Antibody variants against a bacterial DUF2283 domain-containing protein

The target is a bacterial DUF2283 domain-containing protein: MKVHYDEEIDALYLKLGDLEPDGVIEIEEGVNIDTTNDGKLTGIEILNASKKIDINTILSYTIELDQGILKNKIA

The starting antibody Fv, numbered sequentially along each chain: VH: QVQLVQSGAEVKKPGASVKVSCKASGYTFTDFYMNWMRQAPGQGLEWMGWIRLSDGETKYADKFQGRVTFTLDTSISTAYMELSRLRSDDTAVYYCARNGEYSFVLRYWGQGTLVTVSS VL: DVVMTQSPLSLPVTLGQPASISCRSSQSHLPDGHTIFVHWYLQKPGQSPQLLIYKNLALISGVPDRFSGSGSGTDFTLKISRVEAEDVGVYYCMQDFQRSYTFGQGTKLEIK

The two are predicted to dock like this:
């Protein structure tokens, strides 16, 4: 997962894999989800991000995974 | 620090061709699309098409299909727009523009290239 | 093809007064409330167009908060709450649905 913050636009993008998006769904004002035609999520865009979230917290993150999740993804 | 620098102004006669260059710096050239627009004197902006810089796939606006060709040279990070069979109403400022990092908005624009077509 | 129709095409405004620029799409890309394919550009005299409002919502860095975008469906509006001399130029709406780009005709804002 790549996290990108554009300071000039104040837009945060979470890239959820390598697939190119086919469409987009706005779930809330300034919160957009990129999708493929078969329903996979490819990214999340947050506009006016500094007003919605603590940018410093998101640019530093920890991934915690359940052991069962790792076994299922590898298998 | 993203910069798009276009070639200089050109004067052409009707029936000729013109090739405008757009040299990119400040990012990985092949990760994006390059779009071309034009603007006739005193007129609005008109989209001409794009080239995907990773593989050279193109899309041309219907109005320009058959007269415009987009090419690229990745070794010098440069995109090209060639317009053939020029007419006097092709006189315009031609712009290149790159899309955003995770959107297709026309984010960064070149300075423009004036092409004058006159007899 | 989607046609973007701007009005007015010429907008003389007194300094300090509000201004409003309308942009209408010939086809709705999304149901009500979705503006994510519409952007606004400002072209100052002698310059390239510059992105002003991203997705009809996010102001580019350096753009004052007296600018805003609103609208839904096929009707979009750029508003300036109090016009200043630096706002002079030509304003364009642009849509980028499915990587096919259409600009409005432009609105020339000038101080009267």
């Amino acid at each position: 997962m790549k996290v990108h913050y554009d300071e000039e636009i104040d837009a945060l993008y979470l890239k959820l894999g390598d697939l190119e998006p086919d469409g987009v769904i706005e779930i809330e004002e300034g919160v957009n989800i990129d999708t493929t035609n078969d329903g996979k999520l490819t990214g999340i865009e947050i506009l006016n991000a500094s007003k919605k979230i603590d940018i410093n917290t998101i640019l530093s993150y920890t991934i915690e995974l359940d052991q069962g999740i790792l076994k299922n993804k590898i298998a | 620090q993203v910069q798009l620098v276009q070639s200089g102004a050109e004067v052409k006669k009707p029936g000729a061709s013109v090739k405008v260059s757009c040299k990119a710096s400040g990012y990985t050239f092949t990760d994006f699309y390059m779009n071309w627009m034009r603007q006739a004197p005193g007129q609005g902006l008109e989209w001409m098409g794009w080239i995907r810089l990773s593989d050279g796939e193109t899309k041309y606006a219907d109005k320009f299909q058959g007269r415009v060709t987009f090419t690229l040279d990745t070794s010098i990070s440069t995109a090209y727009m060639e317009l053939s069979r020029l007419r006097s109403d092709d006189t315009a400022v031609y712009y290149c523009a790159r899309n955003g990092e995770y959107s297709f908005v026309l984010r960064y624009w070149g300075q423009g290239t004036l092409v004058t077509v006159s007899s | 093809d989607v046609v973007m129709t701007q009005s007015p095409l010429s907008l003389p405004v007194t300094l300090g007064q509000p201004a409003s620029i309308s942009c209408r799409s010939s086809q709705s890309h999304l149901p009500d409330g979705h503006t994510i394919f519409v952007h606004w550009y400002l072209q100052k005299p002698g310059q390239s167009p510059q992105l002003l409002i991203y997705k009809n919502l996010a102001l580019i860095s350096g753009v004052p908060d007296r600018f805003s975008g609103s609208g839904s469906g096929t009707d979009f509006t750029l508003k300036i709450s109090r016009v200043e001399a630096e706002d002079v130029g030509v304003y364009y709406c642009m849509q980028d649905f499915q990587r096919s780009y259409t600009f409005g005709q432009g609105t020339k804002l000038e101080i009267k």

All structures and binding effects here are predictions from modelled interfaces, not measurements.

Design 1 introduces heavy R107H and light L57Y into the starting antibody, and the predicted effect is positive. Heavy H107 stays against target I9 but gives up arginine's salt bridges to target D6 and E8. Light Y57 keeps target E29 and trades target L47 for G30, hydrogen bonding to its backbone, which may offset the loss. This design becomes the template, the base for further substitutions.

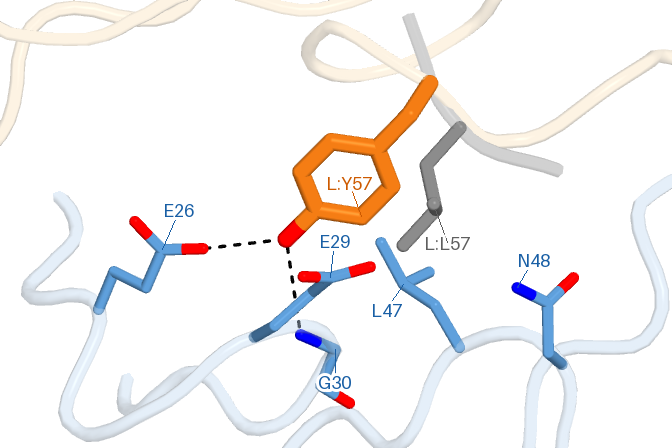
Light L57Y near target E26, E29, G30 and L47, with the old side chain gray, the new one orange and target residues blue. These views use one predicted model apiece and draw its polar contacts as dashes; the discussion ignores those that don't recur across predictions.

Design 2, light L59F, is predicted to be deleterious. Leucine only grazes target E8 and I9, while phenylalanine makes a backbone hydrogen bond to target N48. Light Q98 loses contact with target D22, but these shifts do not clearly explain the result. The template stays.

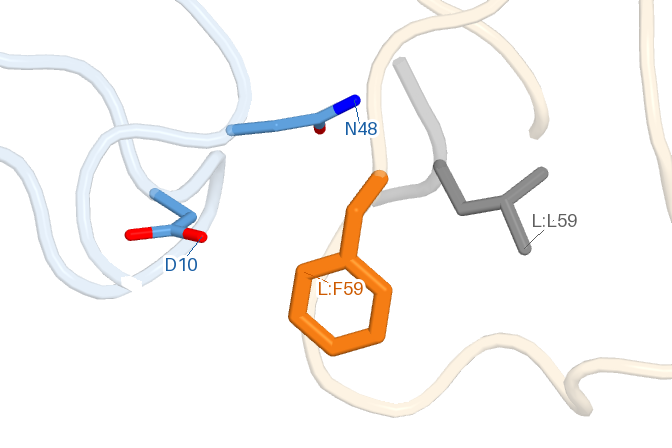
Light L59F with target D10 and N48.

Design 3 combines heavy Y33T, heavy Y102Q and light S61K, and is predicted to diminish binding. Heavy T33 loses tyrosine's hydrogen bond to target E20, and heavy Q102 keeps target H4 and Y13 but not K15. Light K61 preserves the backbone hydrogen bond with target E8. The lost tyrosine contacts may be responsible, and the set is dropped.

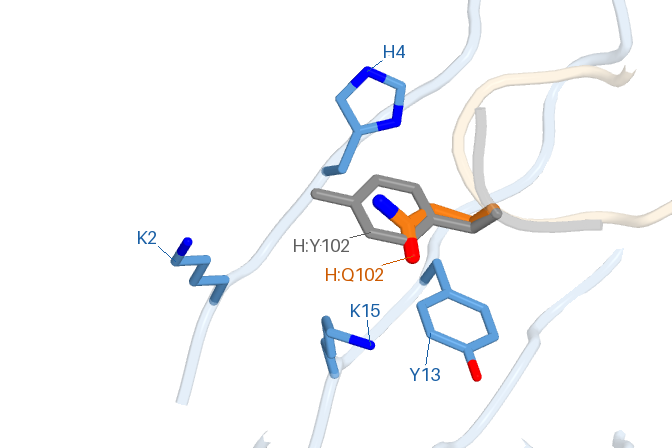
Heavy Y102Q with target H4, Y13 and K15.

Design 4 pairs heavy R52G with light H34N and is predicted to destabilize the complex. Glycine removes a salt bridge to target E20. Light H34 lies against target G23 and V24 and hydrogen bonds to target T35, whereas the smaller asparagine only skims them. Either loss could matter, and neither substitution is kept.

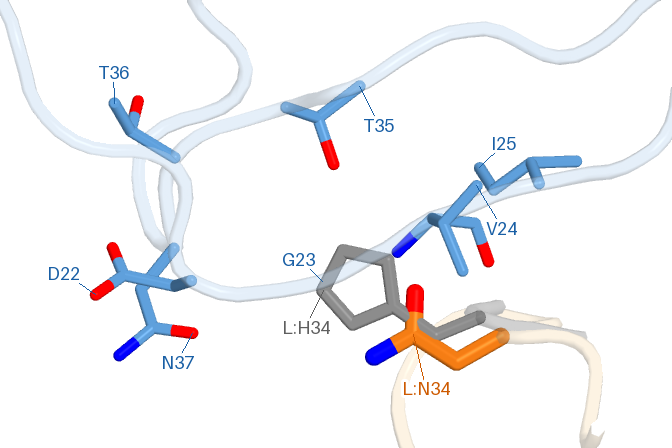
Light H34N with target G23, V24, I25 and T35.

Design 5, heavy H107R, is predicted to boost binding. Arginine touches target I9 as histidine does, and restores the salt bridges to target D6 and E8. Its long, positively charged side chain appears to suit this acidic patch better than a mostly uncharged ring. This is the new template, differing from the start only by light L57Y.

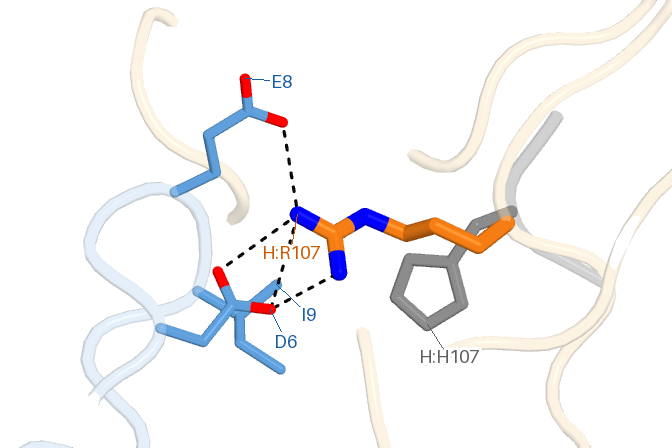
Heavy H107R with target D6, E8 and I9.

Design 6, heavy Y102H, is predicted to be neutral. Histidine keeps target H4 and Y13, loses K15 and adds a hydrogen bond to H4, while light R99 gains a salt bridge to target D22. Gains and losses may cancel. The template keeps tyrosine.

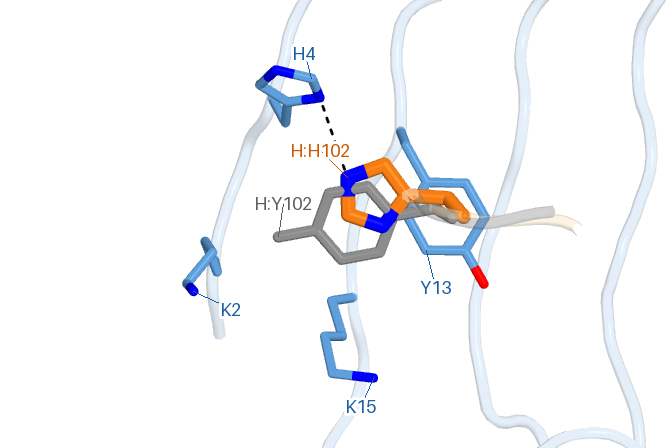
Heavy Y102H with target H4, Y13 and K15.

Design 7 carries light Y57S and light I60F, with essentially no predicted effect. Serine gives up tyrosine's contacts with target E26, E29 and G30. Light F60 covers target E8 as well as I9, and light R99 pairs with target D22, which may compensate. The template is unchanged.

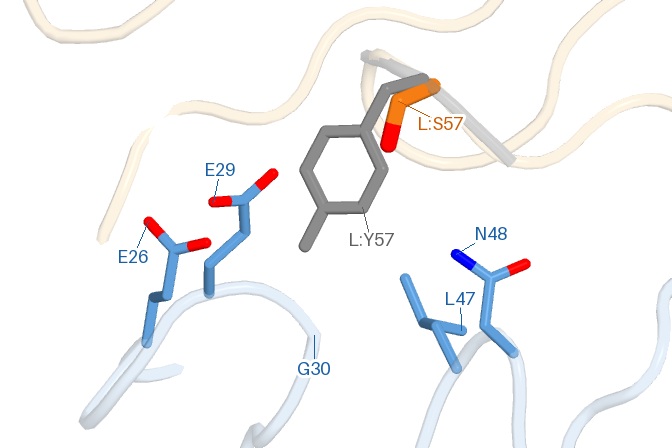
Light Y57S with target E26, E29 and G30.

Design 8, heavy L53A, is predicted to leave binding about the same. Neither leucine nor alanine makes lasting contact with the target, which probably explains the indifference. Leucine stays.

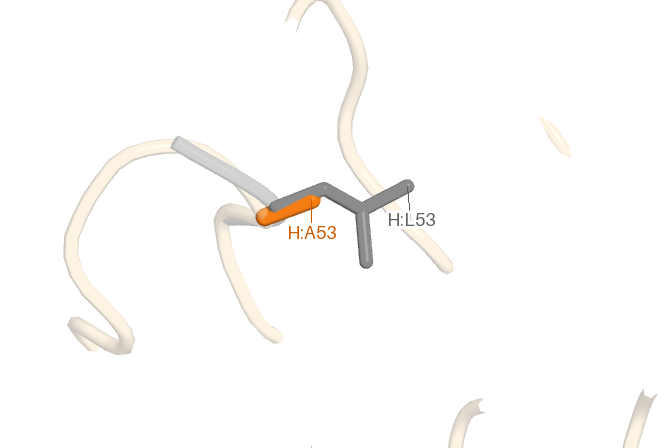
Heavy L53A, with no target residue close enough to draw.

Design 9 brings together heavy R107K, light T35R and light F37N, and is predicted to destabilize the complex strongly. Heavy K107 still pairs with target D6 and E8 but leaves I9. Light R35 swaps a hydrogen bond to the backbone of target E26 for a salt bridge to its side chain. Light N37 only brushes target V24, where phenylalanine rests against V24, E26 and N32. Lost nonpolar packing may outweigh the added charge pairing, though no substitution is isolated. All are discarded.

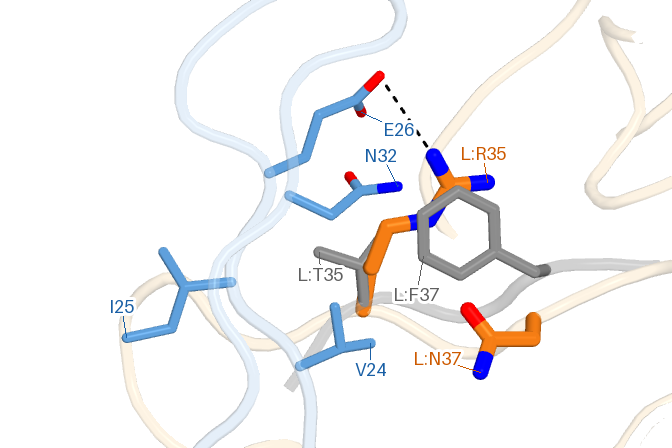
Light T35R and light F37N with target V24, I25, E26 and N32.

Design 10 makes light H29R, F37I and Y57L, which together are predicted to be beneficial. Light 29 has no persistent target contact as either residue. Light I37 keeps target V24 but not E26 or N32. Light L57 gives up hydrogen bonds to target E26 and G30, keeps E29 and regains L47, which light K55 now touches too. Aliphatic side chains may fit well against target V24 and L47, but the contacts cannot apportion the credit. This design becomes the template.

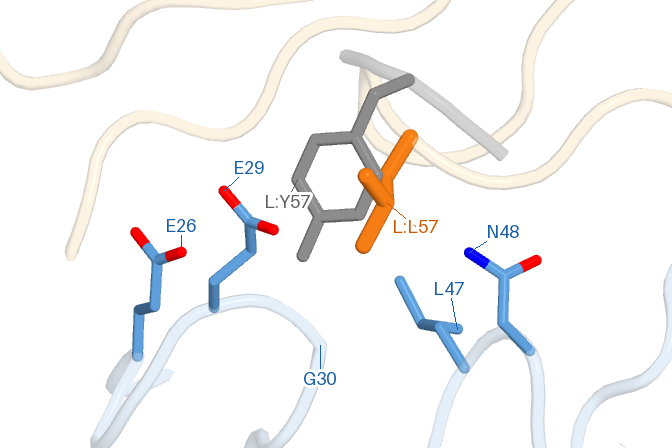
Light Y57L with target E26, E29, G30 and L47.

Design 11 is heavy R107E, and the predicted effect is strongly negative. The salt bridges to target D6 and E8 disappear, and glutamate finds no stable partner, probably because those carboxylates repel it. The template keeps arginine.

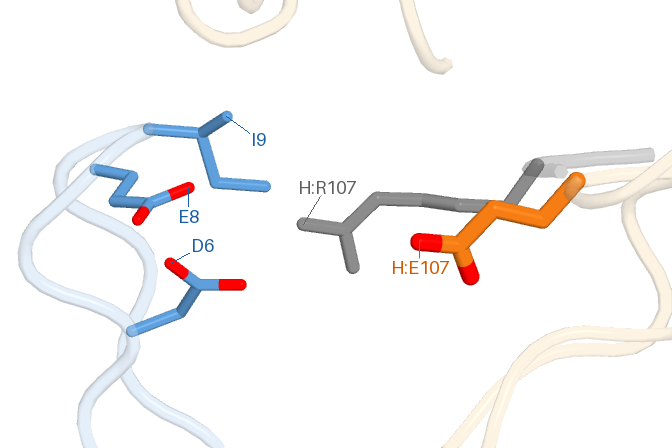
Heavy R107E with target D6, E8 and I9.

Design 12, light L57S with light I60F, is predicted to diminish binding. Serine loses target E29 and scarcely reaches L47, which also loses light K55 while gaining light A58. Light F60 again adds target E8. The same serine and phenylalanine are neutral in design 7, suggesting that leucine's packing matters more here than tyrosine's does there. Neither is kept.

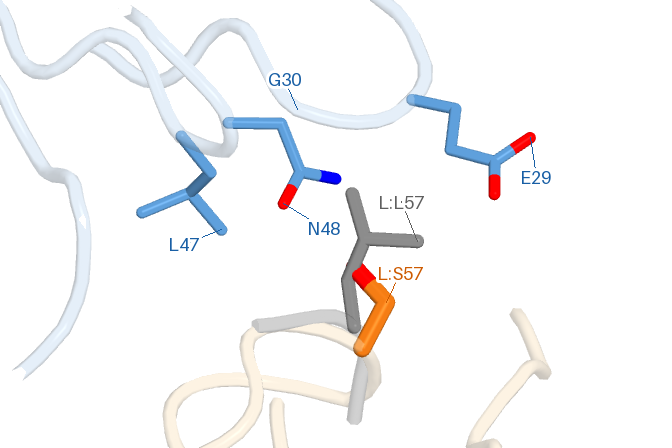
Light L57S with target E29, G30 and L47.

Design 13 pairs heavy Y33K with heavy Y102N and is predicted to be neutral. Lysine replaces a hydrogen bond to target E20 with a salt bridge. Asparagine hydrogen bonds to target H4 and touches Y13, but loses K15. Unlike design 3, this one keeps heavy 33 engaged with target E20, which may explain the tolerance. The template stands.

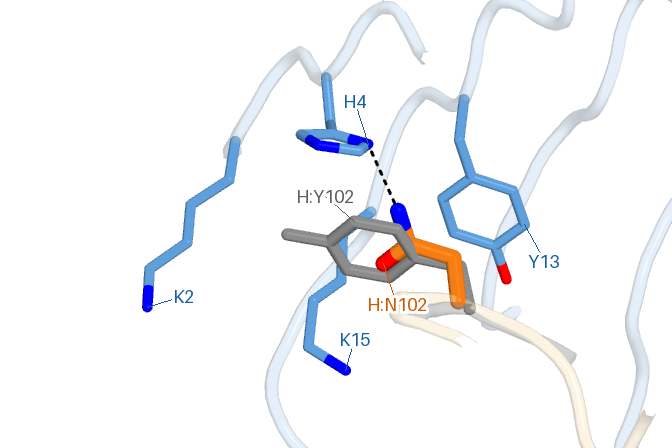
Heavy Y102N with target H4, Y13 and K15.

Design 14, light T35W, has a negative predicted effect. Tryptophan keeps the backbone pairing with target V24 and lies against I25 and E26, but loses threonine's hydrogen bond to the E26 backbone. A small hydroxyl side chain seems to suit this target strand better than bulk. Threonine stays.

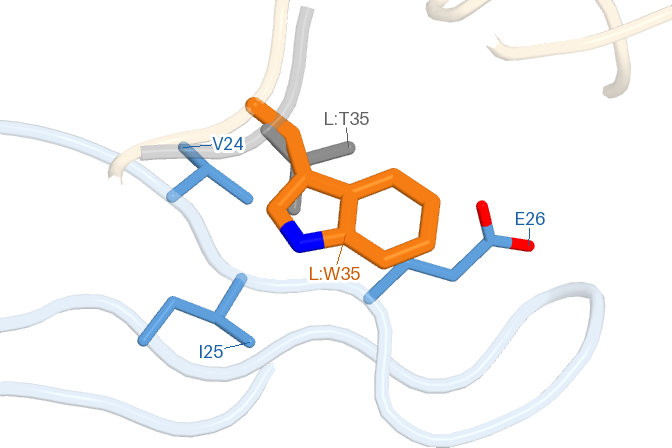
Light T35W with target V24, I25 and E26.

Design 15 combines heavy R107Y, light H34F and light Y54I, and is predicted to be highly deleterious. Heavy Y107 forfeits the salt bridges and only grazes target E8. Light F34 still covers target D22 through I25 but cannot make histidine's hydrogen bonds to target T35. Light I54 retains target I9 while losing L47 and the hydrogen bond to E45. Each substitution removes polar interactions, so all may contribute, and none is kept.

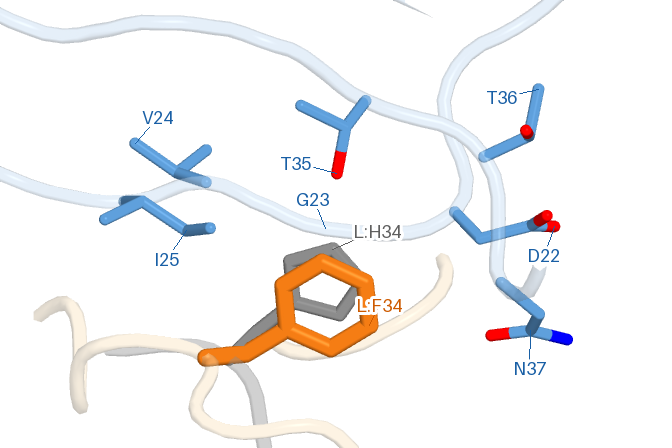
Light H34F with target D22, G23, V24, I25 and T35.

Design 16, heavy R107K with light L57Y, is predicted to destabilize the complex. Lysine preserves the salt bridges to target D6 and E8 and touches I9, but heavy E101 now sits near the like-charged target D6. Light Y57 touches target E29 without its earlier hydrogen bonds, and both it and light K55 lose target L47. Repulsion or lost packing could be the cause. The template holds.

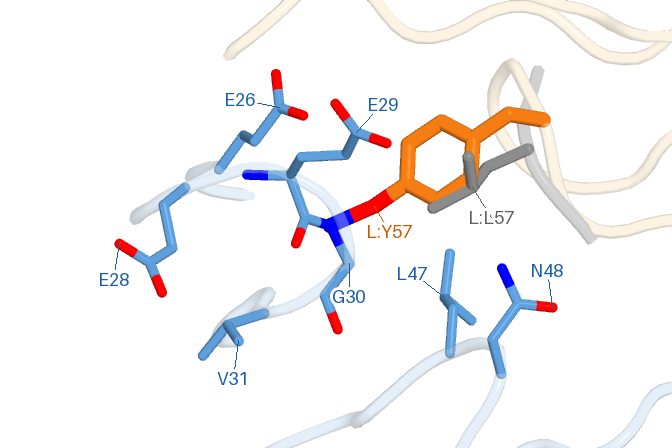
Light L57Y with target E26, E29, G30 and L47.

The top-ranked variant of the series is design 10: VH: QVQLVQSGAEVKKPGASVKVSCKASGYTFTDFYMNWMRQAPGQGLEWMGWIRLSDGETKYADKFQGRVTFTLDTSISTAYMELSRLRSDDTAVYYCARNGEYSFVLRYWGQGTLVTVSS VL: DVVMTQSPLSLPVTLGQPASISCRSSQSRLPDGHTIIVHWYLQKPGQSPQLLIYKNLALISGVPDRFSGSGSGTDFTLKISRVEAEDVGVYYCMQDFQRSYTFGQGTKLEIK

It differs from the start only by light H29R and light F37I, since heavy 107 and light 57 return to their starting residues. Its modelled interface is confident, and its predicted binding is far better than that of the start. The pair is never separated, and its contacts do not explain so large a gain.

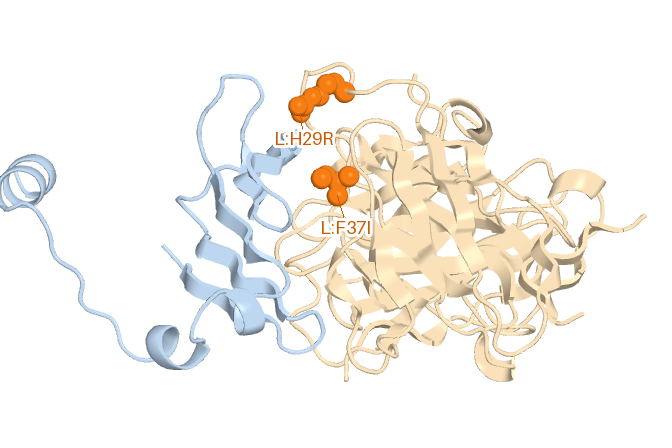
The whole final complex, with the target pale blue, the binder pale orange, and light R29 and I37 as orange spheres.

The predictions favor a binder that meets this target's acidic residues with positive charges or hydrogen bond donors. The clearest case is arginine at heavy 107, facing target D6 and E8. Lysine makes the same salt bridges but appears only in unfavorable combinations. In the top model, heavy Y33 and light R99 also engage target E20, and light Y54 and K55 engage target E45.

Along the target strand from D22 to E26, the predictions favor a hydrogen-bonding ring at light 34, a small threonine at light 35 and a nonpolar side chain such as isoleucine at light 37. Light L57 and I60 cover target L47 and I9, though the choice between leucine and tyrosine at light 57 appears to depend on the surrounding sequence. Heavy 53 and 102 tolerate some change. The things to avoid are an acid at heavy 107, bulky aromatics at light 35 or 59, and combinations that strip away hydrogen bonds to target E20, T35 or E45 or uncover target V24 or L47.